Changing an antibody Fv against RNA polymerase III subunit rpc9

The target is DNA-directed RNA polymerase III subunit rpc9 from Dictyostelium discoideum.

Target sequence: MKIIKKDKEEIITNFEVLQLLKHKRRIEEQVLLNEFVNNVIRYLETTPASKQTIESVKECKKSVTKLADTSGCKILTGEMLQILNIAPSSEVEVHLVIEDCEDRIDAKEVLKEIKNSLGEEAVIRDEDNL

Starting heavy (HC) and light (LC) variable domains, each numbered sequentially: VH: QVQLQESGPGLVKPSETLSLTCTVSGFSVIYYHLHWVRQAPGKGLEWLGVIKDEDYAEYNTPFTSRLTISVDTSKNQFSLKLSSVTAADTAVYYCARFRPLFDNHWGQGTLVTVSS VL: EIVLTQSPDFQSVTPKEKVTITCRASQSVGSNLHWYQQKPDQSPKLLIKHVSQLASGIPSRFSGSGSGTDFTLTINSLEAEDAATYYCQQSRSLPLTFGQGTKLEIK

Predicted structure:
């Protein structure tokens, strides 16, 4: 799914959201907000964001962008966002996040770069798989 | 089916700007690097440049001061402008999509003659 | 910039003979060397990509070899339809560059 860019707003990854929420200052009187934040953190801890670092995200962006460049194509901002949020673990999943992937880039090579940067533990998790 | 087609004036006066448009079908210009190549009559192929993004193009060294390649995503087109032309700029101009690991596609070419 | 020098510039050849065209790069291009065929009034047609891989629909009489700086295009049994100009092209670095061309004619 492509993310439509809004003017001047920066789109951030699930990893960035998780980091912001974990370091958010809490006000004790805001009981409903605090519980909502806790629920979002619990969810994000089940996603690939929980296994990522500033360095791994940076390397993934760099290596996938370089692969696209040598393939004569461009990876869109929304596609990169989905790569980082989903951390595809199979070629089928790579095809789901890159539009017209067969015509643009080798999904095997993309998957290889994702595993090399985000690690083999970057598996997409269902909430029910603990 | 991937197709590229050049269009523009076939005759340009010296010192003026040569302007060409490549209209594509079968793909969107936003996903790919897109190239211009030319061939003077009876001569070899000369790469002019590539547009990799709306804001990013790379040009062959002799053309860096005179050449602009741009993309129009709403029309699914990309363009070439070459300023201050001389008779040496008379050539067949090709637009192309080069895919190192896949197929390459060229337009049919358009002759531009620089003459008074 | 990487200069590609082809040899010969021109060759007149009897049908069914073997033809060899060479391309020498001024510095290593690895395997990023490609061959094109161009007939009069036509756009270039990709023959061989990455030194030795035949492009789709290209007859098996065409083959390529070489590495680094020295590359060869071979036509094992020349057909009349192979009369054309042949270009090598490197994609190792920008600017993309082409050899000066080799024109083949049929005797």
């Amino acid at each position: 799914m492509k993310i439509i860019k809004k003017d001047k707003e920066e789109i951030i990854t699930n990893f960035e959201v998780l980091q912001l929420l974990k370091h958010k200052r809490r006000i004790e009187e805001q009981v409903l907000l605090n519980e909502f934040v806790n629920n979002v953190i619990r969810y994000l801890e089940t996603t690939p964001a929980s296994k990522q670092t500033i360095e791994s995200v940076k390397e993934c962006k760099k290596s996938v962008t370089k692969l696209a460049d040598t393939s004569g194509c461009k990876i869109l901002t929304g596609e990169m966002l989905q790569i980082l949020n989903i951390a595809p673990s199979s070629e089928v999943e790579v095809h789901l996040v890159i539009e017209d992937c067969e015509d643009r880039i080798d999904a095997k090579e993309v998957l290889k770069e994702i595993k090399n940067s985000l690690g083999e533990e970057a598996v997409i998790r269902d909430e029910d798989n603990l | 089916q991937v197709q590229l087609q050049e269009s523009g004036p076939g005759l340009v006066k010296p010192s003026e700007t040569l302007s060409l448009t490549c209209t594509v079908s079968g793909f969107s210009v936003i996903y790919y690097h897109l190239h211009w190549v030319r061939q003077a009559p009876g001569k070899g192929l000369e790469w002019l440049g590539v547009i990799k993004d709306e804001d990013y193009a790379e040009y062959n060294t002799p053309f860096t001061s005179r050449l602009t390649i741009s993309v129009d995503t709403s029309k699914n087109q990309f363009s070439l402008k070459l300023s201050s032309v001389t008779a040496a700029d008379t050539a067949v101009y090709y637009c192309a999509r080069f895919r190192p690991l896949f197929d390459n596609h060229w337009g049919q070419g358009t002759l531009v003659t620089v003459s008074s | 910039e990487i200069v590609l020098t082809q040899s010969p510039d021109f060759q007149s050849v009897t049908p069914k003979e073997k033809v060899t065209i060479t391309c020498r790069a001024s510095q290593s291009v690895g395997s990023n060397l490609h061959w094109y065929q161009q007939k009069p009034d036509q756009s270039p047609k990709l023959l061989i990509k990455h030194v030795s891989q035949l492009a789709s629909g290209i007859p098996s009489r065409f083959s390529g070899s070489g590495s680094g700086t020295d590359f060869t295009l071979t036509i094992n049994s020349l057909e009349a339809e192979d009369a054309a100009t042949y270009y090598c092209q490197q994609s190792r670095s920008l600017p993309l560059t082409f050899g000066q061309g080799t024109k083949l004619e049929i005797k």

Every structure and outcome here comes from computation, and none has been measured in an assay.

1. HC Y31M/H33Q/D53E is predicted to reduce binding relative to the starting design, our first incumbent. In CDR-H1, Met31 keeps the backbone hydrogen bond to target Lys74, and Gln33 forms a hydrogen bond with target Asp69. In CDR-H2, however, the longer Glu53 loses the salt bridge to target Lys74, while HC Arg99 lets go of the backbone of target Ser71 and Arg104. These losses may outweigh the gains, but no single change can be blamed.

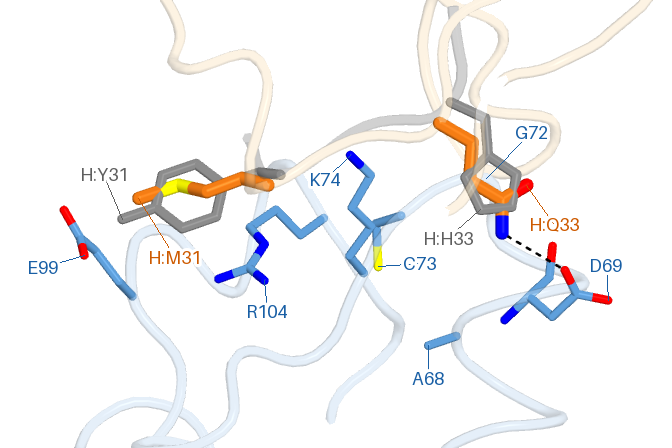
HC Y31M/H33Q near target Asp69, Gly72, Lys74 and Arg104, with old side chains gray, new ones orange and target residues blue. In every panel, a dashed line is a polar contact in that particular model; some don't hold up in repeat predictions, and the text doesn't count them.

2. Following HC P100L, the target is expected to be bound worse than by the incumbent. Pro100 in CDR-H3 rests against target Ser71, whereas leucine finds no lasting partner. Proline's rigid ring may help shape the loop here, and a new salt bridge from HC Arg97 to target Asp103 does not compensate.

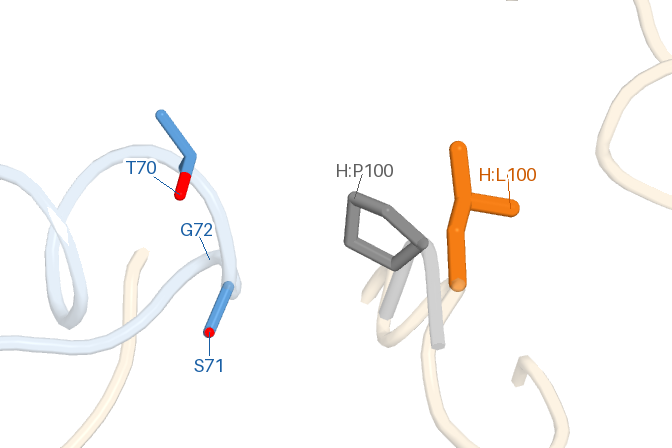
HC P100L beside target Thr70, Ser71 and Gly72.

3. When HC I30R/H33Q/L101N is introduced, predicted binding improves. In CDR-H1, Ile30 only grazed the target, but Arg30 makes a backbone hydrogen bond with target Lys74. HC Gln33 keeps histidine's backbone bonds to target Gly72 and Cys73 and adds a hydrogen bond to Asp69, a natural partner for an amide. Neither residue at HC 101 has a steady contact. The added polar bonds may explain the gain, and all three changes carry forward.

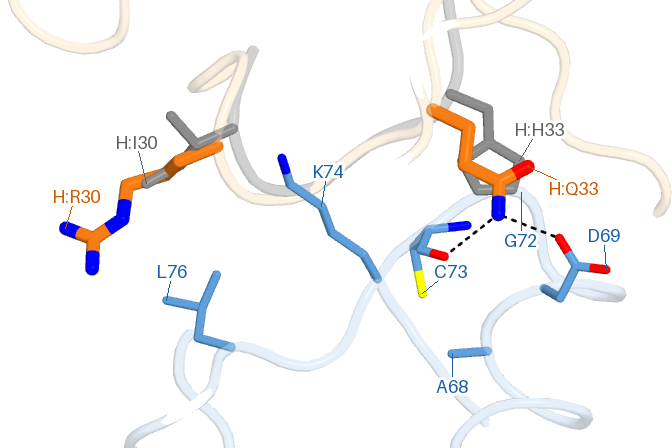
HC I30R/H33Q with target Asp69, Gly72, Cys73, Lys74 and Leu76.

4. After HC L34G/D53S/F98L, the modelled binder holds the target about as tightly as the incumbent, which stays. HC 34 makes no lasting contact, while HC 53 and 98 merely brush target Lys74 and Gly72, respectively, both before and after. There seems to be little direct contact to lose.

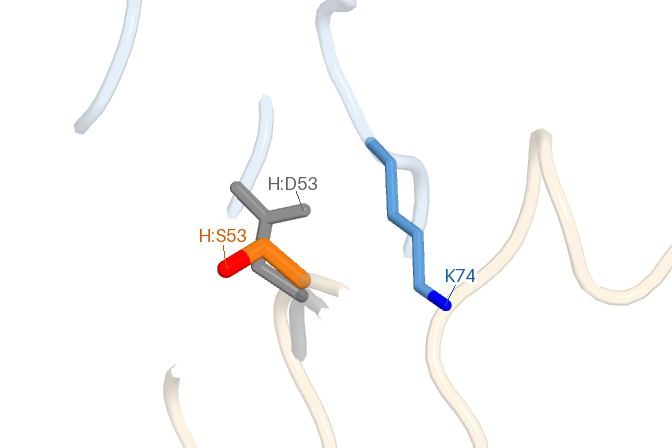
HC D53S next to target Lys74.

5. HC Q33P/K52L/D53S underperforms the incumbent by a wide margin in the prediction. Proline has no backbone NH to donate, and HC 33 loses its hydrogen bonds to target Asp69, Gly72 and Cys73. In CDR-H2, neutral Leu52 cannot replace lysine's salt bridge to target Asp69. Either loss could be costly, and this mutant does not separate them.

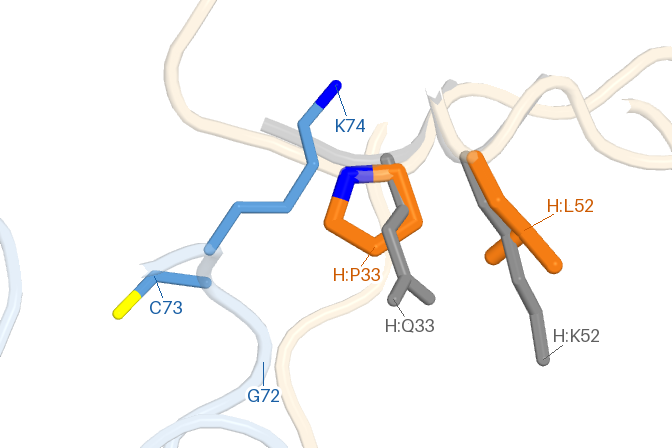
HC Q33P/K52L near target Gly72, Cys73 and Lys74, with the old binder overlaid on the new pose.

6. HC Q33A/F98L/P100Q does essentially nothing to predicted binding, so the incumbent remains. HC Ala33 gives up the bonds to target Asp69 and Cys73 but preserves the backbone pairing with Gly72, which may matter more. CDR-H3 positions 98 and 100 lose only glancing contacts, while HC Phe102 gains packing against target Ser71 and Ile105.

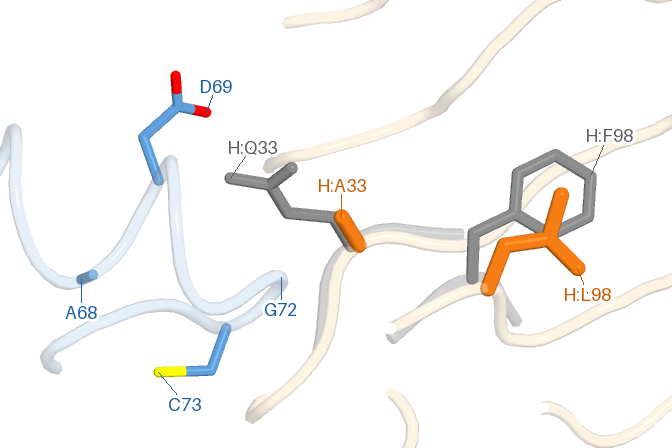
HC Q33A/F98L with target Ala68, Asp69, Gly72 and Cys73.

7. Following HC Y32F, the target is predicted to be bound slightly better, and this mutant becomes the incumbent. Either ring at this CDR-H1 position lies against target Cys73 and Arg104. The hydroxyl appears dispensable, though the contacts do not explain the small gain.

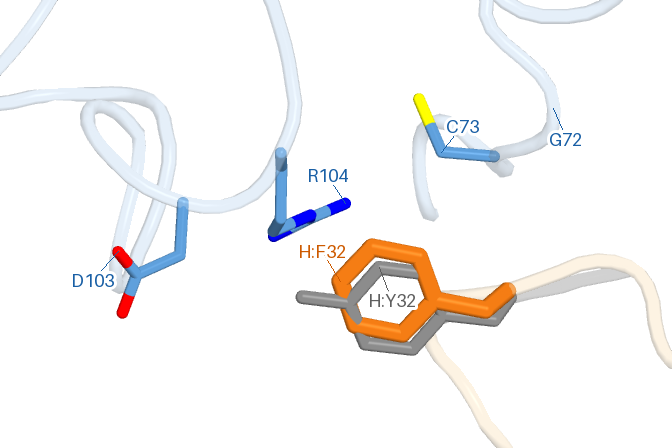
HC Y32F among target Gly72, Cys73, Asp103 and Arg104.

8. When HC R30H is introduced, computed binding is essentially unchanged, and arginine stays. In the incumbent, HC Arg30 has a salt bridge to target Glu99 as well as its backbone bond with Lys74. Histidine trades these for packing on target Leu76, while HC Pro100 and Asn101 engage target Thr70. The gains and losses plausibly cancel.

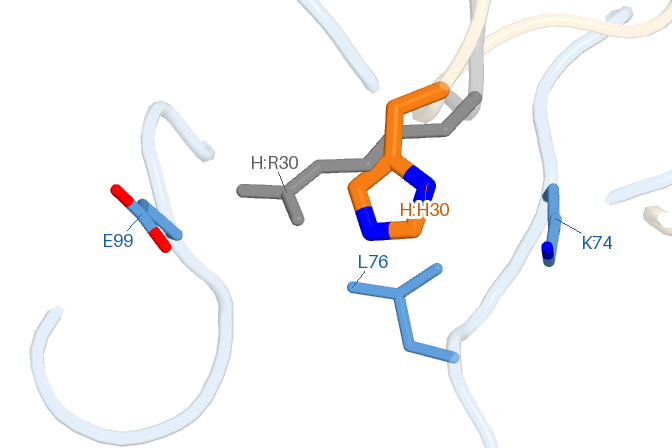
HC R30H near target Lys74, Leu76 and Glu99.

9. After HC R30W, the binder is expected to hold on slightly more loosely than the incumbent. Tryptophan keeps the backbone bond with target Lys74 and leans on Leu76, but cannot form the salt bridge. HC Tyr31 also loses its packing on target Glu99. Unlike histidine, tryptophan brings no new contacts with target Thr70, which may account for the difference.

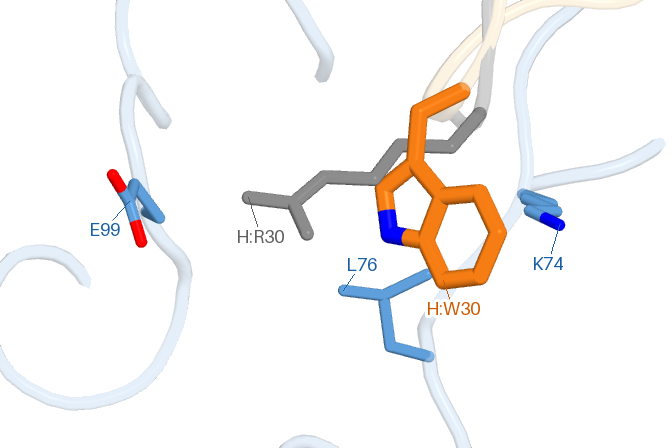
HC R30W near target Lys74, Leu76 and Glu99.

10. Set against the incumbent, HC Q33N/K52E/F102Y falls far short in predicted binding. The binder cannot be placed reliably, so its new contacts are unknown. HC Glu52 puts a negative charge where lysine paired with target Asp69, making repulsion a reasonable suspect. The shorter amide at HC 33 and the added hydroxyl at HC 102 may also contribute.

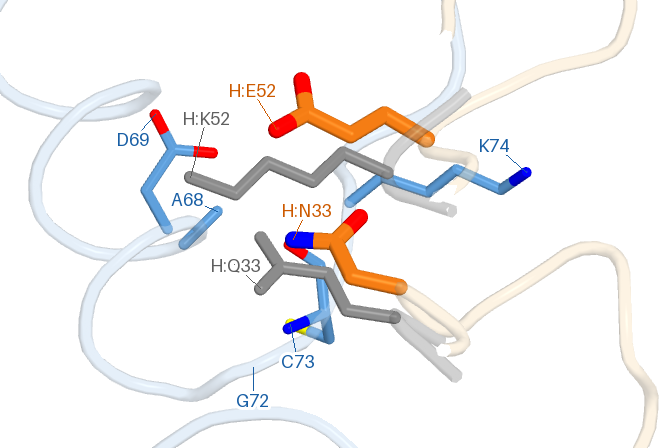
HC Q33N/K52E with target Asp69, Gly72, Cys73 and Lys74.

11. HC F32S/K52D/F102V sharply reduces predicted binding, again leaving no trustworthy pose. The mutant reverses the charge that faced target Asp69 and removes the HC 32 ring that lay against target Cys73 and Arg104. Both look more serious than losing the light contacts of HC Phe102, although the changes are not tested apart.

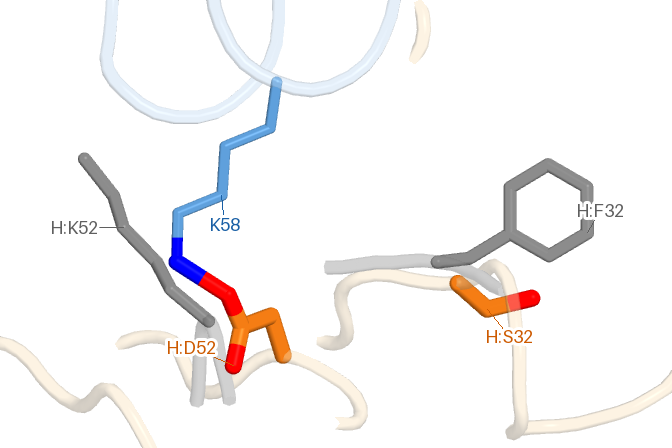
HC F32S/K52D and target Lys58, with the old binder overlaid on the new pose.

12. Following HC R99A, the target is expected to be bound worse. Arg99 in CDR-H3 hydrogen-bonds to the backbone of target Ser71, Asp103 and Arg104, whereas alanine scarcely reaches Ser71. This lone change isolates arginine's value, which probably lies in a long side chain whose tip can donate to several carbonyls. Extra packing by HC Asn101 and Phe102 does not make up for it.

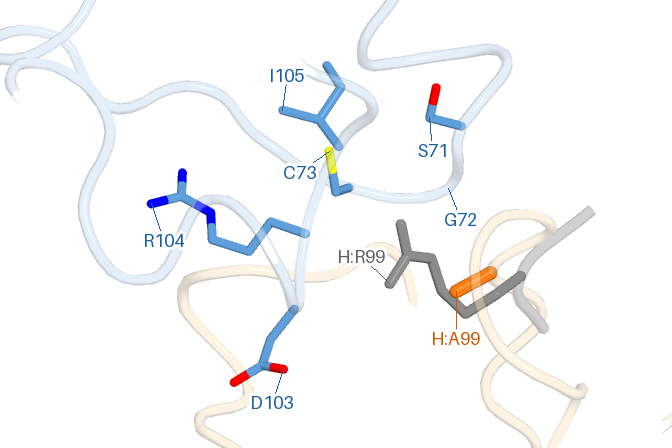
HC R99A with target Ser71, Gly72, Asp103, Arg104 and Ile105.

13. When HC F32Y/D53S/Y56E is introduced, modelled binding improves, and all three changes enter the incumbent. The restored HC Tyr32 packs as phenylalanine did. HC Ser53 now sits against target Lys74 and hydrogen-bonds to the backbone of Ile75. HC Glu56 has no steady contact itself, but HC Glu54 gains a hydrogen bond to target Thr77, and HC Asp55 a salt bridge to target Lys74. CDR-H2 seems to fit better as a whole. Since D53S also appeared in mutants 4 and 5 without a gain, any benefit from it probably depends on context.

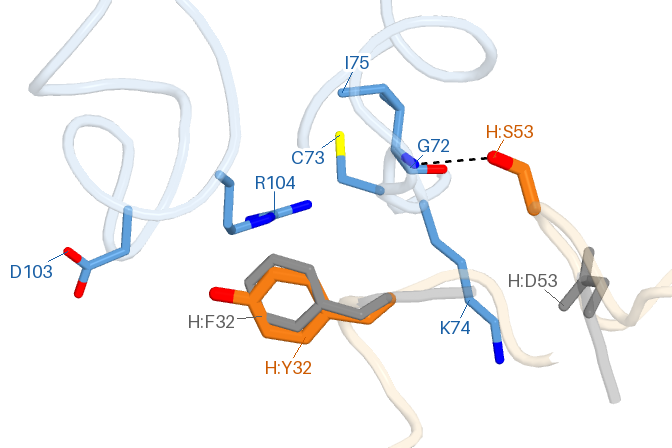
HC F32Y/D53S with target Cys73, Lys74, Ile75 and Arg104.

14. After HC Y32N, the binder is predicted to hold the target more loosely. The small polar side chain loses the ring's packing on target Cys73 and Arg104, and only skims Gly72 and Lys74. HC Arg99 also loses its bonds to target Ser71 and Arg104, suggesting that the ring helps position it.

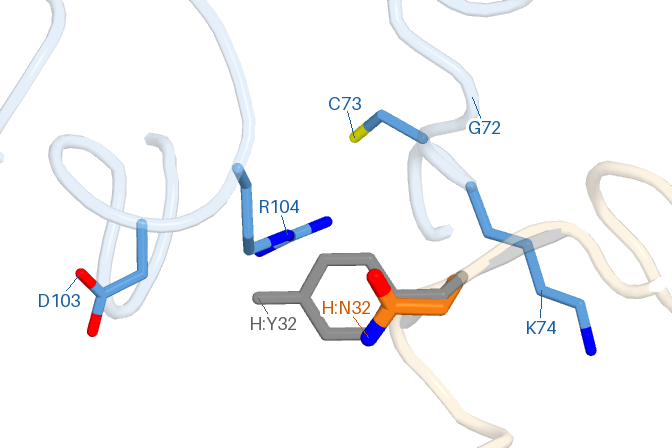
HC Y32N among target Gly72, Cys73, Lys74 and Arg104.

15. HC Q33H/I51Q/K52G greatly underperforms the incumbent in computed binding. HC His33 retains glutamine's contacts, and HC 51 stays marginal. HC Gly52 gains a backbone bond with target Lys74 but forfeits the salt bridge to Asp69, while HC Ser53 and Asp55 lose their polar links to target Ile75 and Lys74. Removing the lysine is the likeliest cause, though it is not isolated.

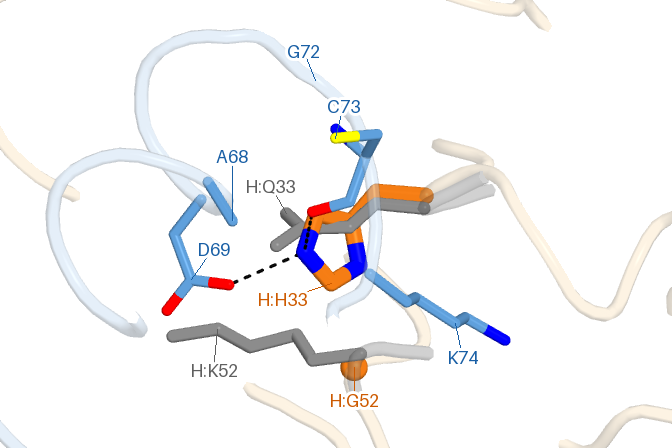
HC Q33H/K52G with target Asp69, Gly72, Cys73 and Lys74.

16. The predicted effect of HC N101G is to reduce binding. Asn101 in CDR-H3 only brushes target Thr70, and glycine has no stable contact. The clearer losses lie elsewhere: HC Val29, Ser53 and Glu54 lose hydrogen bonds to target Lys74, Ile75 and Thr77, respectively. Local contacts explain little, but a more flexible loop might alter how the binder sits.

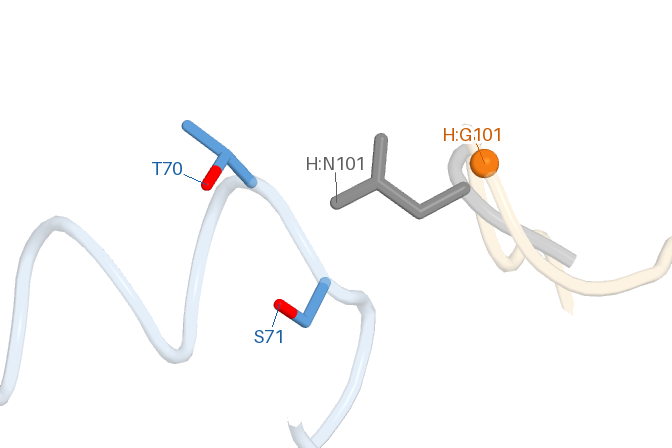
HC N101G beside target Thr70 and Ser71.

17. Following HC Y31T/Y32W/R99Q, the target is expected to be bound far worse, and the pose is too uncertain to read. In the incumbent, all three positions meet target Arg104, the tyrosines by packing and the arginine through a hydrogen bond to its backbone. Removing one ring, enlarging the other and shortening the donor probably disrupts this cluster.

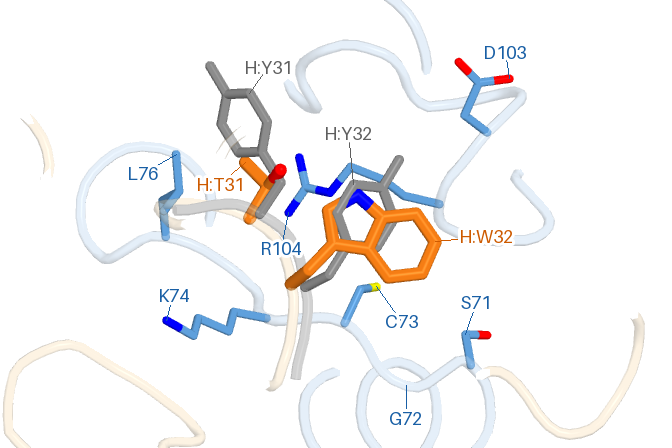
HC Y31T/Y32W with target Cys73, Lys74, Leu76 and Arg104.

The best design overall is mutant 13, which is predicted to bind far better than the start and has a confidently modelled interface. It carries HC I30R/H33Q/D53S/Y56E/L101N, with HC 32 back at tyrosine and the LC unchanged.

Final sequences: VH: QVQLQESGPGLVKPSETLSLTCTVSGFSVRYYQLHWVRQAPGKGLEWLGVIKSEDEAEYNTPFTSRLTISVDTSKNQFSLKLSSVTAADTAVYYCARFRPNFDNHWGQGTLVTVSS VL: EIVLTQSPDFQSVTPKEKVTITCRASQSVGSNLHWYQQKPDQSPKLLIKHVSQLASGIPSRFSGSGSGTDFTLTINSLEAEDAATYYCQQSRSLPLTFGQGTKLEIK

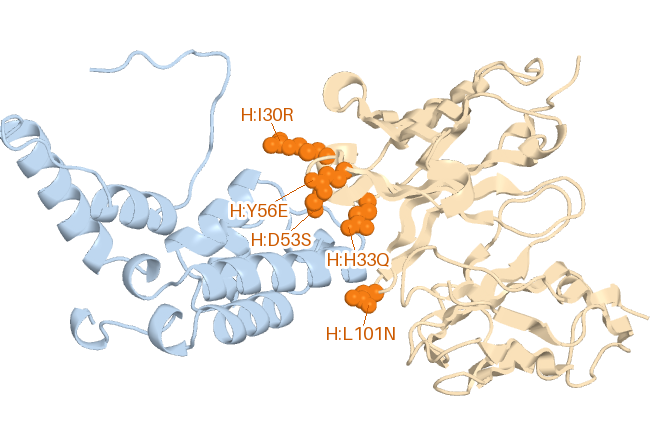
The final complex, with the target pale blue, the binder pale orange and side chains that differ from the start as orange spheres.

The predictions favor a binder whose HC loops grip the target from Asp69 to Thr77 and around Arg104, often through the target's backbone. In CDR-H1, they favor backbone pairing from positions 31 and 33 to target Lys74 and Gly72, with tyrosine or phenylalanine at HC 32. Glutamine suits HC 33, though alanine is tolerated in one combination, and HC 30 accepts arginine or histidine. In CDR-H2, they favor Lys52 facing target Asp69, along with a small polar Ser53 and acidic Glu54 and Asp55 to meet target Ile75, Thr77 and Lys74. In CDR-H3, they favor Arg99 reaching the target backbone.

The single changes to avoid in the HC are Y32N, R99A, P100L, N101G and, more mildly, R30W. Proline at HC 33 is suspect too, and every mutant that replaces HC Lys52, always alongside other changes, is predicted to bind far worse.